# Mutating a minibinder against a PTS EIIB protein

The target is a PTS EIIB type-4 domain-containing protein from Lachnospiraceae: MGKIVLTRIDNRMIHGQVASGWIGKSNAGKIVVVDTVTADNEMMRDLLFLAVPVGVKFSVYTREEAIKEYQKNEFGTETIMLIFKNIQTACECYQAGIKFTSLQIGGTGVRKGAQVLEGPITITQEEYRQLEEIHAAGAEIYLQQTVQSKSTKWDEAKRKVKF

The starting design is an 85-residue minibinder: MLESMSADEKRAFAEFLSRRIDEAVDEGLDALGFAKVGSHLYIFGYDIDSPLPPDLEDLDVVELETDVLEVAVERLRASADEQDR

Computed backbone of the complex, before any changes:
Amino acid sequence: MGKIVLTRIDNRMIHGQVASGWIGKSNAGKIVVVDTVTADNEMMRDLLFLAVPVGVKFSVYTREEAIKEYQKNEFGTETIMLIFKNIQTACECYQAGIKFTSLQIGGTGVRKGAQVLEGPITITQEEYRQLEEIHAAGAEIYLQQTVQSKSTKWDEAKRKVKF
Amino acid sequence: MLESMSADEKRAFAEFLSRRIDEAVDEGLDALGFAKVGSHLYIFGYDIDSPLPPDLEDLDVVELETDVLEVAVERLRASADEQDR
Repeated sequence: MGKIVLTRIDNRMIHGQVASGWIGKSNAGKIVVVDTVTADNEMMRDLLFLAVPVGVKFSVYTREEAIKEYQKNEFGTETIMLIFKNIQTACECYQAGIKFTSLQIGGTGVRKGAQVLEGPITITQEEYRQLEEIHAAGAEIYLQQTVQSKSTKWDEAKRKVKF
Repeated sequence: MLESMSADEKRAFAEFLSRRIDEAVDEGLDALGFAKVGSHLYIFGYDIDSPLPPDLEDLDVVELETDVLEVAVERLRASADEQDR
């Protein structure tokens, strides 16, 4: 049985020193990435694997695979850093039973129709609704780009946008 | 699959990535974008802090920074060398 020690939204999934900083800080033994496009492409999976620090286990799942693997044994016996490429997948997995207790929003990318919450973190109207659902269900939501950044709670951050 | 690649295949992949990294860096870019459209995989130079070009806005893109890809290239070459020993 695994233990999820960090759940993060990051549109770049595993990149540079930001993801490596969080991997080290979380002391995770395994990284689980949930993104269907990436999971369905062997080359993309292999490229991400090559970016993972030596000694850390790595899995990339579609949404459906992640739900099944979580139901089976909660992603295994390791401590888990769970990464979603986008807010929609995190919300869908949460509603399907992957009930993480907190959600860190690290980066979402630049998207048409999205408003800026903080730095590289943007949000659409639908994503706002999805985060409100998770938050109302009891998960702590906060924004934090890097290990050195100050965290910003969802209730404070959401005041920066109007839908 | 990396585990099923021969040493020669790993070196070819490393050289391919190295060339694409160099092309991106020469254009002042800091990442490669990878996008699957149907059966095709598009690979392009990318500025990690910029929005996607209009013709790519609706694609699901995996972005990897050139520094991360350099580590991947090094690991591929080391893996190939180990297979030949």

The target site includes a helical stretch bearing hydrophobic Val37, Met43, Met44, Leu47, Leu50 and Ala51. Its loops supply Arg12, Met13, His15, Gly16, Lys85 and Val110. All structures and effects on binding described here come from computation, not measurement.

Every mutation is in the binder. Each mutant is made from, and compared with, the incumbent: the best design so far.

## Mutant 1

Q: What does p.Glu63Pro do in the third strand?

A: Predicted binding is improved, and this mutant becomes the incumbent. Glu63 only grazes target Asn11 and Arg12; proline does likewise and also brushes target Lys85, which gains a salt bridge with binder Asp60. Proline restricts the backbone, so it may help by positioning its neighbours.

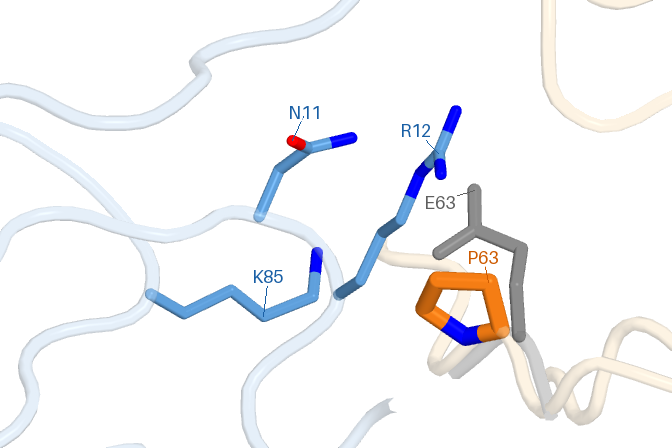
p.Glu63Pro, with the old side chain gray, the new one orange, and target Asn11, Arg12 and Lys85 blue. Only one of the repeated predictions is pictured each time, with dashes for its possible hydrogen bonds; some don't hold up in repeat predictions, and the text doesn't count them.

## Mutant 2

Q: How does p.Phe13Tyr + p.Val61Asp fare?

A: The pair reduces predicted binding. In the first helix, Tyr13 keeps phenylalanine's contact with target Met43 but not Leu47. At loop position 61, the backbone hydrogen bond to target Lys85 disappears, and binder Leu76 also leaves target Leu50. Either mutation could be responsible.

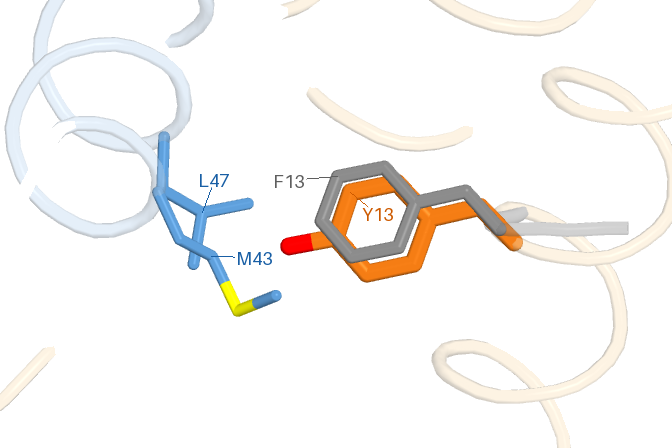
p.Phe13Tyr beside target Met43 and Leu47.

## Mutant 3

Q: What follows from p.Ile48Tyr + p.Leu64Trp?

A: Predicted binding is reduced. Loop residue 48 rests against target Arg12 either way. In the third strand, Trp64 extends leucine's contact with target Leu47 to His15, Leu48 and Ala51. The added packing does not explain the result, though the bulky rings may be hard to accommodate.

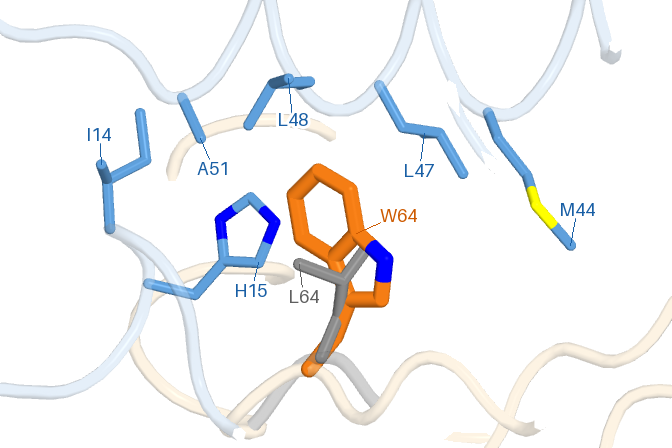
p.Leu64Trp among target His15, Leu47, Leu48 and Ala51.

## Mutant 4

Q: What happens with p.Glu65Val + p.Ala72Gln?

A: Predicted binding is greatly reduced, and no reliable bound structure emerges. In the incumbent, third-strand Glu65 forms a salt bridge with target Arg12, while second-helix Ala72 lies against target Leu50. Valine cannot pair with a charge, and glutamine may crowd a hydrophobic contact, but both explanations are inferences.

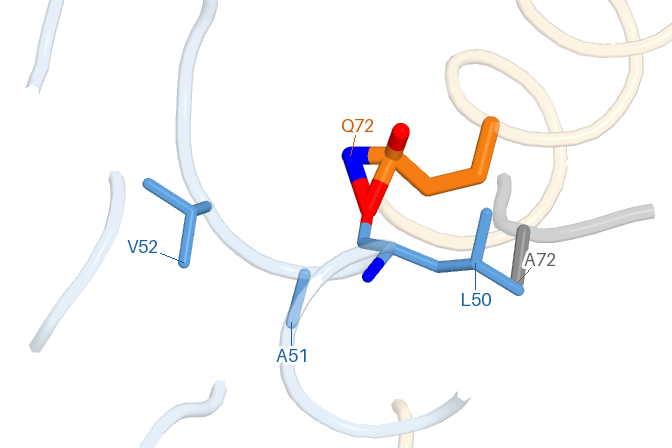
p.Ala72Gln with target Leu50, Ala51 and Val52.

## Mutant 5

Q: How does p.Val25Ala + p.Val62Arg + p.Val68Arg + p.Asp81Arg compare?

A: This set reduces predicted binding. Third-strand Arg62 keeps valine's packing with target Met13 and Met44 and forms a salt bridge to Asp35, but approaches the target's positive Lys85, a possible repulsion. Second-helix Arg68 trades target His15 for Gly16 and Ala51. Helical positions 25 and 81 make no lasting contact, while binder Pro51 and Asp60 lose their packing.

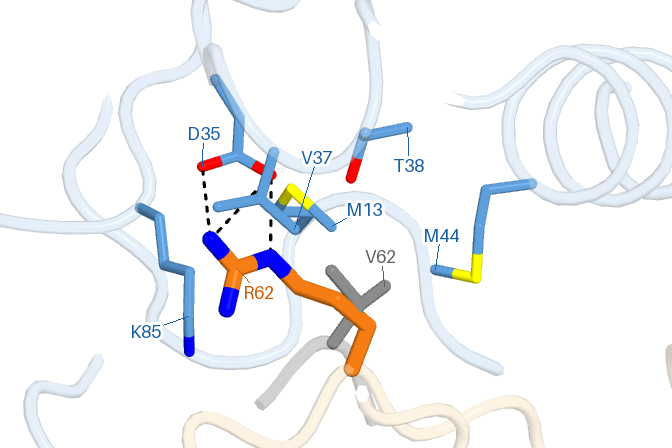
p.Val62Arg amid target Met13, Asp35, Val37, Met44 and Lys85.

## Mutant 6

Q: What is the effect of p.Asp30Asn + p.Glu65Asp?

A: Predicted binding is improved, and both mutations are carried forward. Asp65 preserves the salt bridge to target Arg12, while first-strand position 30 has no stable contact before or after. A shorter acid may pair with less loss of freedom, or removing a negative charge may help; the contacts do not decide.

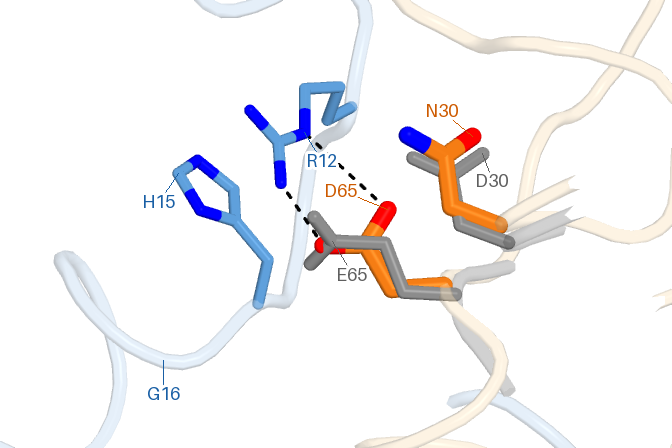
p.Glu65Asp + p.Asp30Asn, with target Arg12, His15 and Gly16.

## Mutant 7

Q: What comes of p.Ser50Asp + p.Asp65Glu + p.Arg75Ala + p.Leu76Ile?

A: Predicted binding is sharply reduced. Second-helix Arg75 donates hydrogen bonds to the backbone of target Leu50 and Val52, which alanine's side chain cannot do. That loss is a plausible cause, though not isolated. Glu65 still pairs with target Arg12, Ile76 still meets target Leu50, and loop position 50 loses only a faint touch on target Val110.

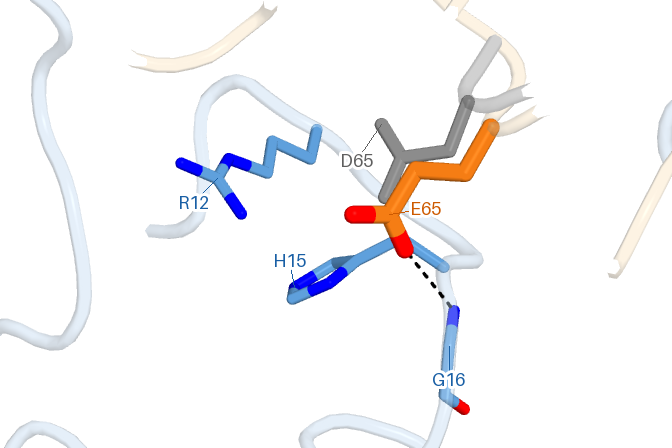
p.Asp65Glu near target Arg12, His15 and Gly16.

## Mutant 8

Q: What does p.Ile48Met do alone?

A: It reduces predicted binding. Both isoleucine and methionine lie against target Arg12, so the contacts offer no explanation. Methionine's greater flexibility might carry a cost in this loop.

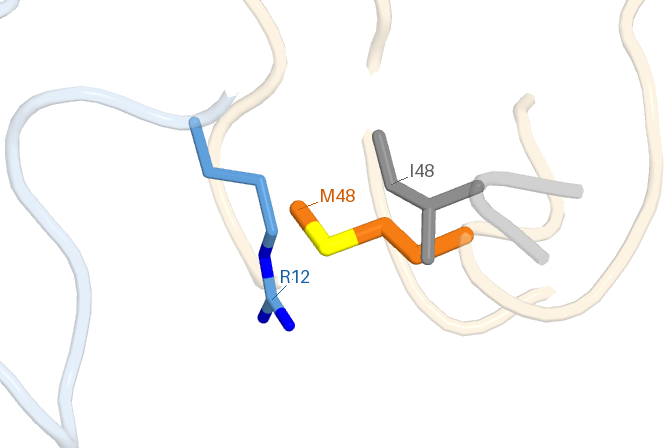
p.Ile48Met next to target Arg12.

## Mutant 9

Q: How does p.Leu2Ile + p.Tyr46Arg + p.Ile48Met + p.Leu64Gly perform?

A: Predicted binding is improved, giving a new incumbent. Near the binder's N terminus, Ile2 retains leucine's contacts with target Asp46 and Leu50 and adds hydrophobic Met43 and Leu47. Gly64 gives up target Leu47, which binder Leu17 now reaches and binder Phe13 leaves, while binder Pro63 settles against target Met13 and Lys85.

Second-strand position 46 remains without steady contact, and Met48 stays on target Arg12. Since p.Ile48Met alone is unfavorable, the gain probably depends on the other mutations, but none can be credited individually.

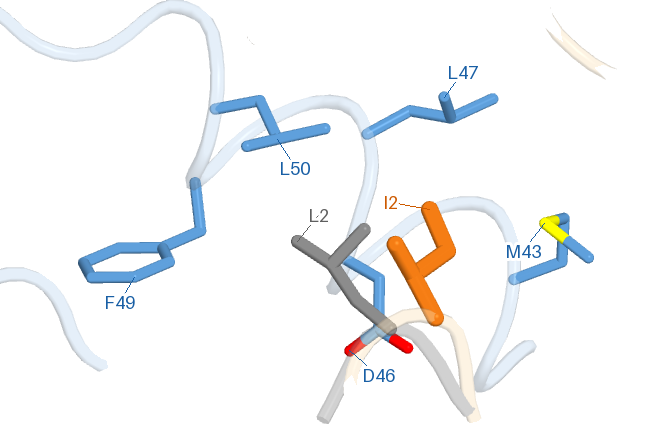
p.Leu2Ile with target Met43, Asp46, Leu47 and Leu50.

## Mutant 10

Q: What changes with p.Asp49Leu?

A: Predicted binding is reduced. Loop residue Asp49 lightly touches target Arg12 and Val110, whereas leucine grazes only the latter. Binder Ala72 also loses target Leu47. The acid may provide a loose attraction to the target's arginine that leucine lacks.

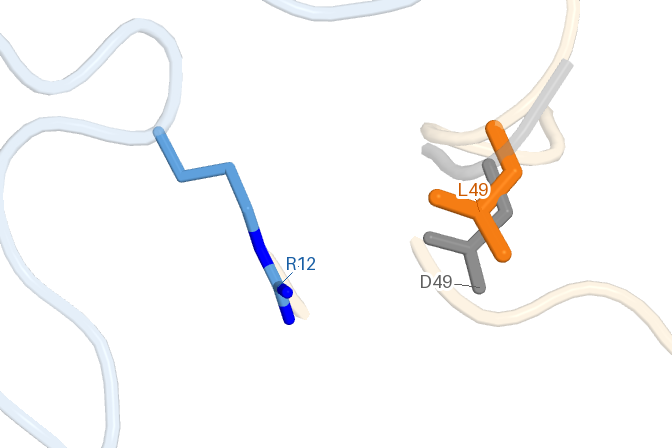
p.Asp49Leu and target Arg12.

## Mutant 11

Q: What results from p.Met48Asp + p.Asp65Gln?

A: Together they strongly reduce predicted binding. Asp48 exchanges packing on target Arg12 for a salt bridge, while Gln65 loses that bridge but stays against target Arg12 and His15. Binder Pro63 also loses its packing with target Met13 and Lys85. An acid at 48 apparently cannot stand in for one at 65.

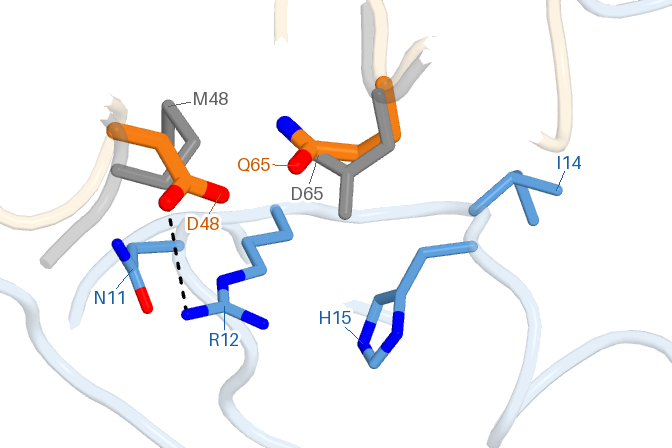
p.Asp65Gln + p.Met48Asp around target Asn11, Arg12, Ile14 and His15.

## Mutant 12

Q: Where does p.Phe13Ile + p.Leu41Tyr lead?

A: Predicted binding is essentially unchanged, so the incumbent stays. Ile13 loses phenylalanine's contact with target Met43, while second-strand Tyr41 keeps leucine's packing there and adds a hydrogen bond to that residue's backbone. Elsewhere, binder Phe34 and Leu69 gain contacts as binder Asp65 and Val68 lose some. These shifts may cancel.

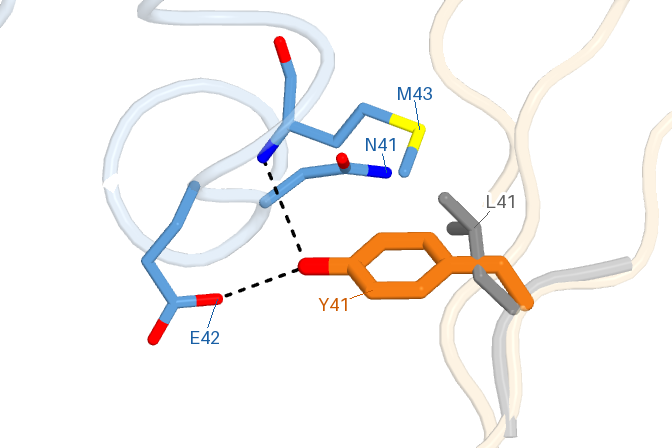
p.Leu41Tyr beside target Asn41, Glu42 and Met43.

## Mutant 13

Q: What about p.Ile2Leu + p.Met48Gly + p.Val62Leu + p.Pro63Gln?

A: Predicted binding is greatly reduced. Each position sheds packing: 2 with target Met43 and Leu47, 48 with target Arg12, 62 with target Val37 and Thr38, and 63 with target Met13 and Lys85. Binder Val61 also loses its backbone hydrogen bond. The losses probably accumulate.

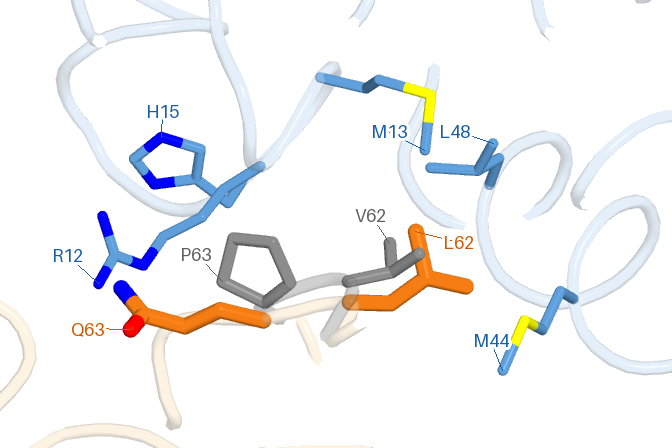
p.Val62Leu + p.Pro63Gln near target Arg12, Met13 and Met44, with the old binder overlaid on the new pose.

## Mutant 14

Q: How does the design respond to p.Val61Arg?

A: Its predicted binding is steeply reduced. Arg61 only skims target Val37 and Lys85, without valine's backbone hydrogen bond to the lysine, and binder Met48 and Pro63 lose their packing. Aspartate here also lacks that bond, so disturbed loop geometry seems a better explanation than charge repulsion alone.

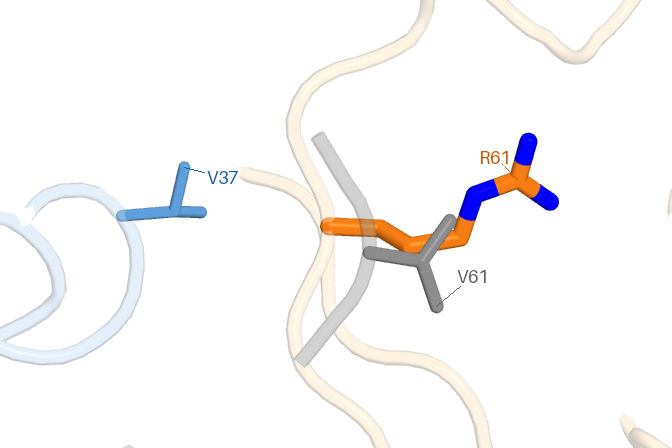
p.Val61Arg near target Val37.

## Mutant 15

Q: What does p.Ile2Met + p.Leu17Pro + p.Asp49Pro + p.Leu76Val yield?

A: Predicted binding is greatly reduced, and the binder cannot be placed with confidence. In the incumbent, Ile2, Leu17 and Leu76 cover the patch around target Leu47 and Leu50, while Asp49 grazes target Arg12 and Val110. Proline at 17 may disrupt the first helix, although any of the mutations could contribute.

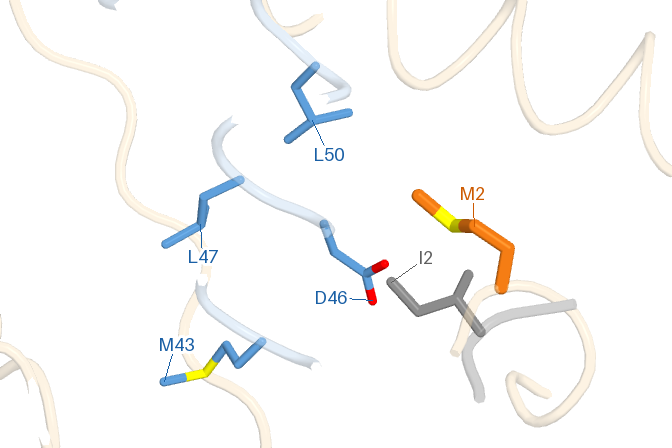
p.Ile2Met with target Met43, Asp46, Leu47 and Leu50.

## Mutant 16

Q: How does p.Ile2Val + p.Phe13Pro + p.Pro51Ile + p.Leu76Tyr turn out?

A: The combination severely reduces predicted binding and leaves the bound arrangement uncertain. Beforehand, Ile2 and Phe13 meet target Met43, Pro51 meets target Val110, and Leu76 meets target Leu50. Proline lacks the amide hydrogen that helices rely on, making Pro13 a suspect, though an unproven one.

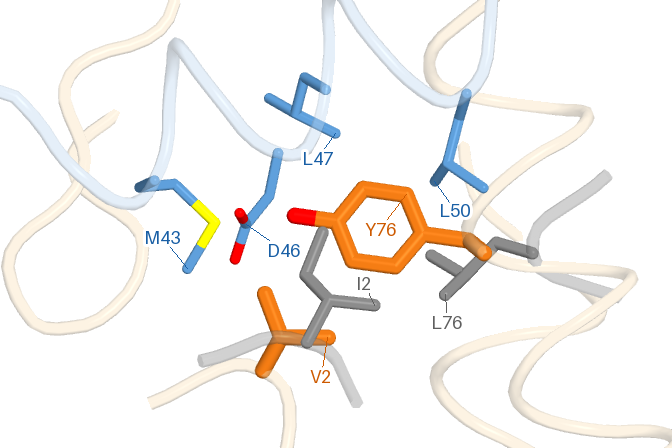
p.Ile2Val + p.Leu76Tyr by target Met43, Asp46, Leu47 and Leu50, with the mutant overlaid on the earlier design's pose.

## Mutant 17

Q: What is the effect of p.Val62Met?

A: Predicted binding is reduced. Methionine keeps target Thr38 and Met44 but swaps target Val37 for Met13. Despite some new packing elsewhere, binder Leu17, Pro63 and Asp67 lose contacts, and binder Asp60 nears the like-charged target Asp35. The longer side chain may shift how the binder sits.

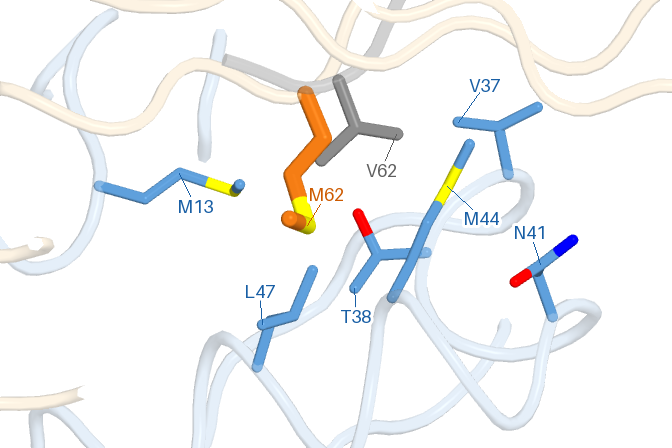
p.Val62Met among target Met13, Val37, Thr38 and Met44.

## Mutant 18

Q: What happens with p.Lys36Ala + p.Leu41Ala + p.Val62Leu + p.Asp65Ile?

A: Predicted binding is strongly reduced. Ile65 retains packing but forfeits the salt bridge to target Arg12. Ala41 loses target Met43, and first-strand Ala36 loses slight contact with target Asp40 and Asn41. Leu62 adds target Asn41, yet binder Leu17 and Phe34 leave target Leu47. Lost charge pairing and thinner hydrophobic cover may both matter.

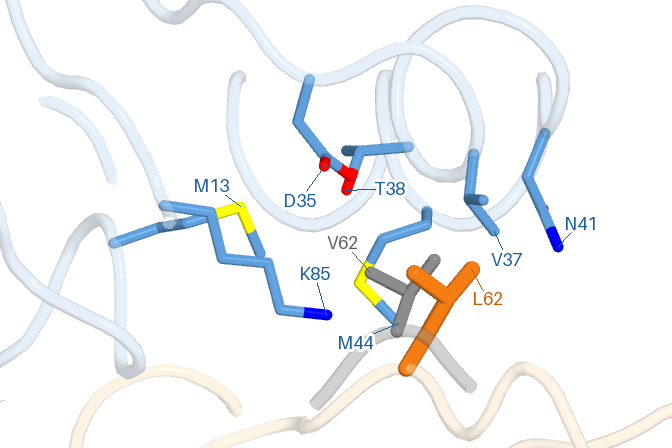
p.Val62Leu amid target Val37, Thr38, Asn41 and Met44.

## The resulting design

The best design overall is mutant 9, with predicted binding greatly improved over the start and a confidently modelled interface. It carries p.Leu2Ile + p.Asp30Asn + p.Tyr46Arg + p.Ile48Met + p.Glu63Pro + p.Leu64Gly + p.Glu65Asp.

Its sequence is: MIESMSADEKRAFAEFLSRRIDEAVDEGLNALGFAKVGSHLYIFGRDMDSPLPPDLEDLDVVPGDTDVLEVAVERLRASADEQDR

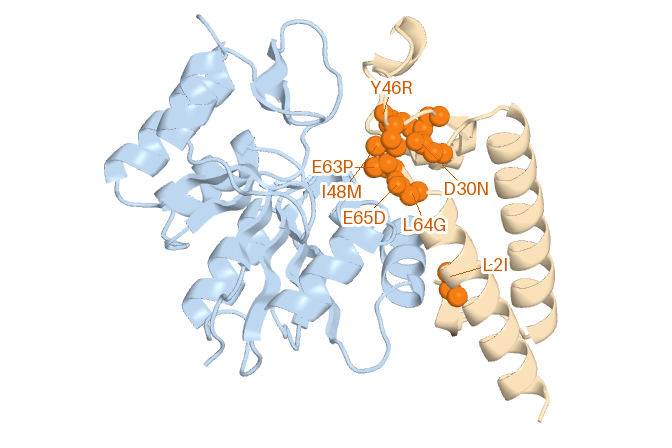
The whole final complex, with the target pale blue, the binder pale orange, and side chains that differ from the start as orange spheres.

## What this target wants from a binder

The predictions favor hydrophobic cover over target Met43, Met44, Leu47 and Leu50, supplied here by binder Ile2, Phe13, Leu17, Phe34, Leu41, Leu69, Ala72 and Leu76. They also favor compact valines at binder positions 61 and 62, followed by proline at 63, facing target Met13, Val37 and Lys85. Each of these last three choices is supported by a single-mutation comparison.

Among polar contacts, the favored designs keep an acid at binder position 65, aspartate in the best, paired with target Arg12. They also keep binder Arg75 hydrogen-bonded to the backbone of target Leu50 and Val52. The evidence for both comes from combined mutations and is less direct.

The predictions argue against charges at binder position 61, longer side chains at 62, leucine in place of Asp49 and, more tentatively, neutral residues at 65 or prolines in the first helix. Extra contact alone is a poor guide: a mutant with far-reaching Trp64 has reduced predicted binding, while the best design has only glycine there.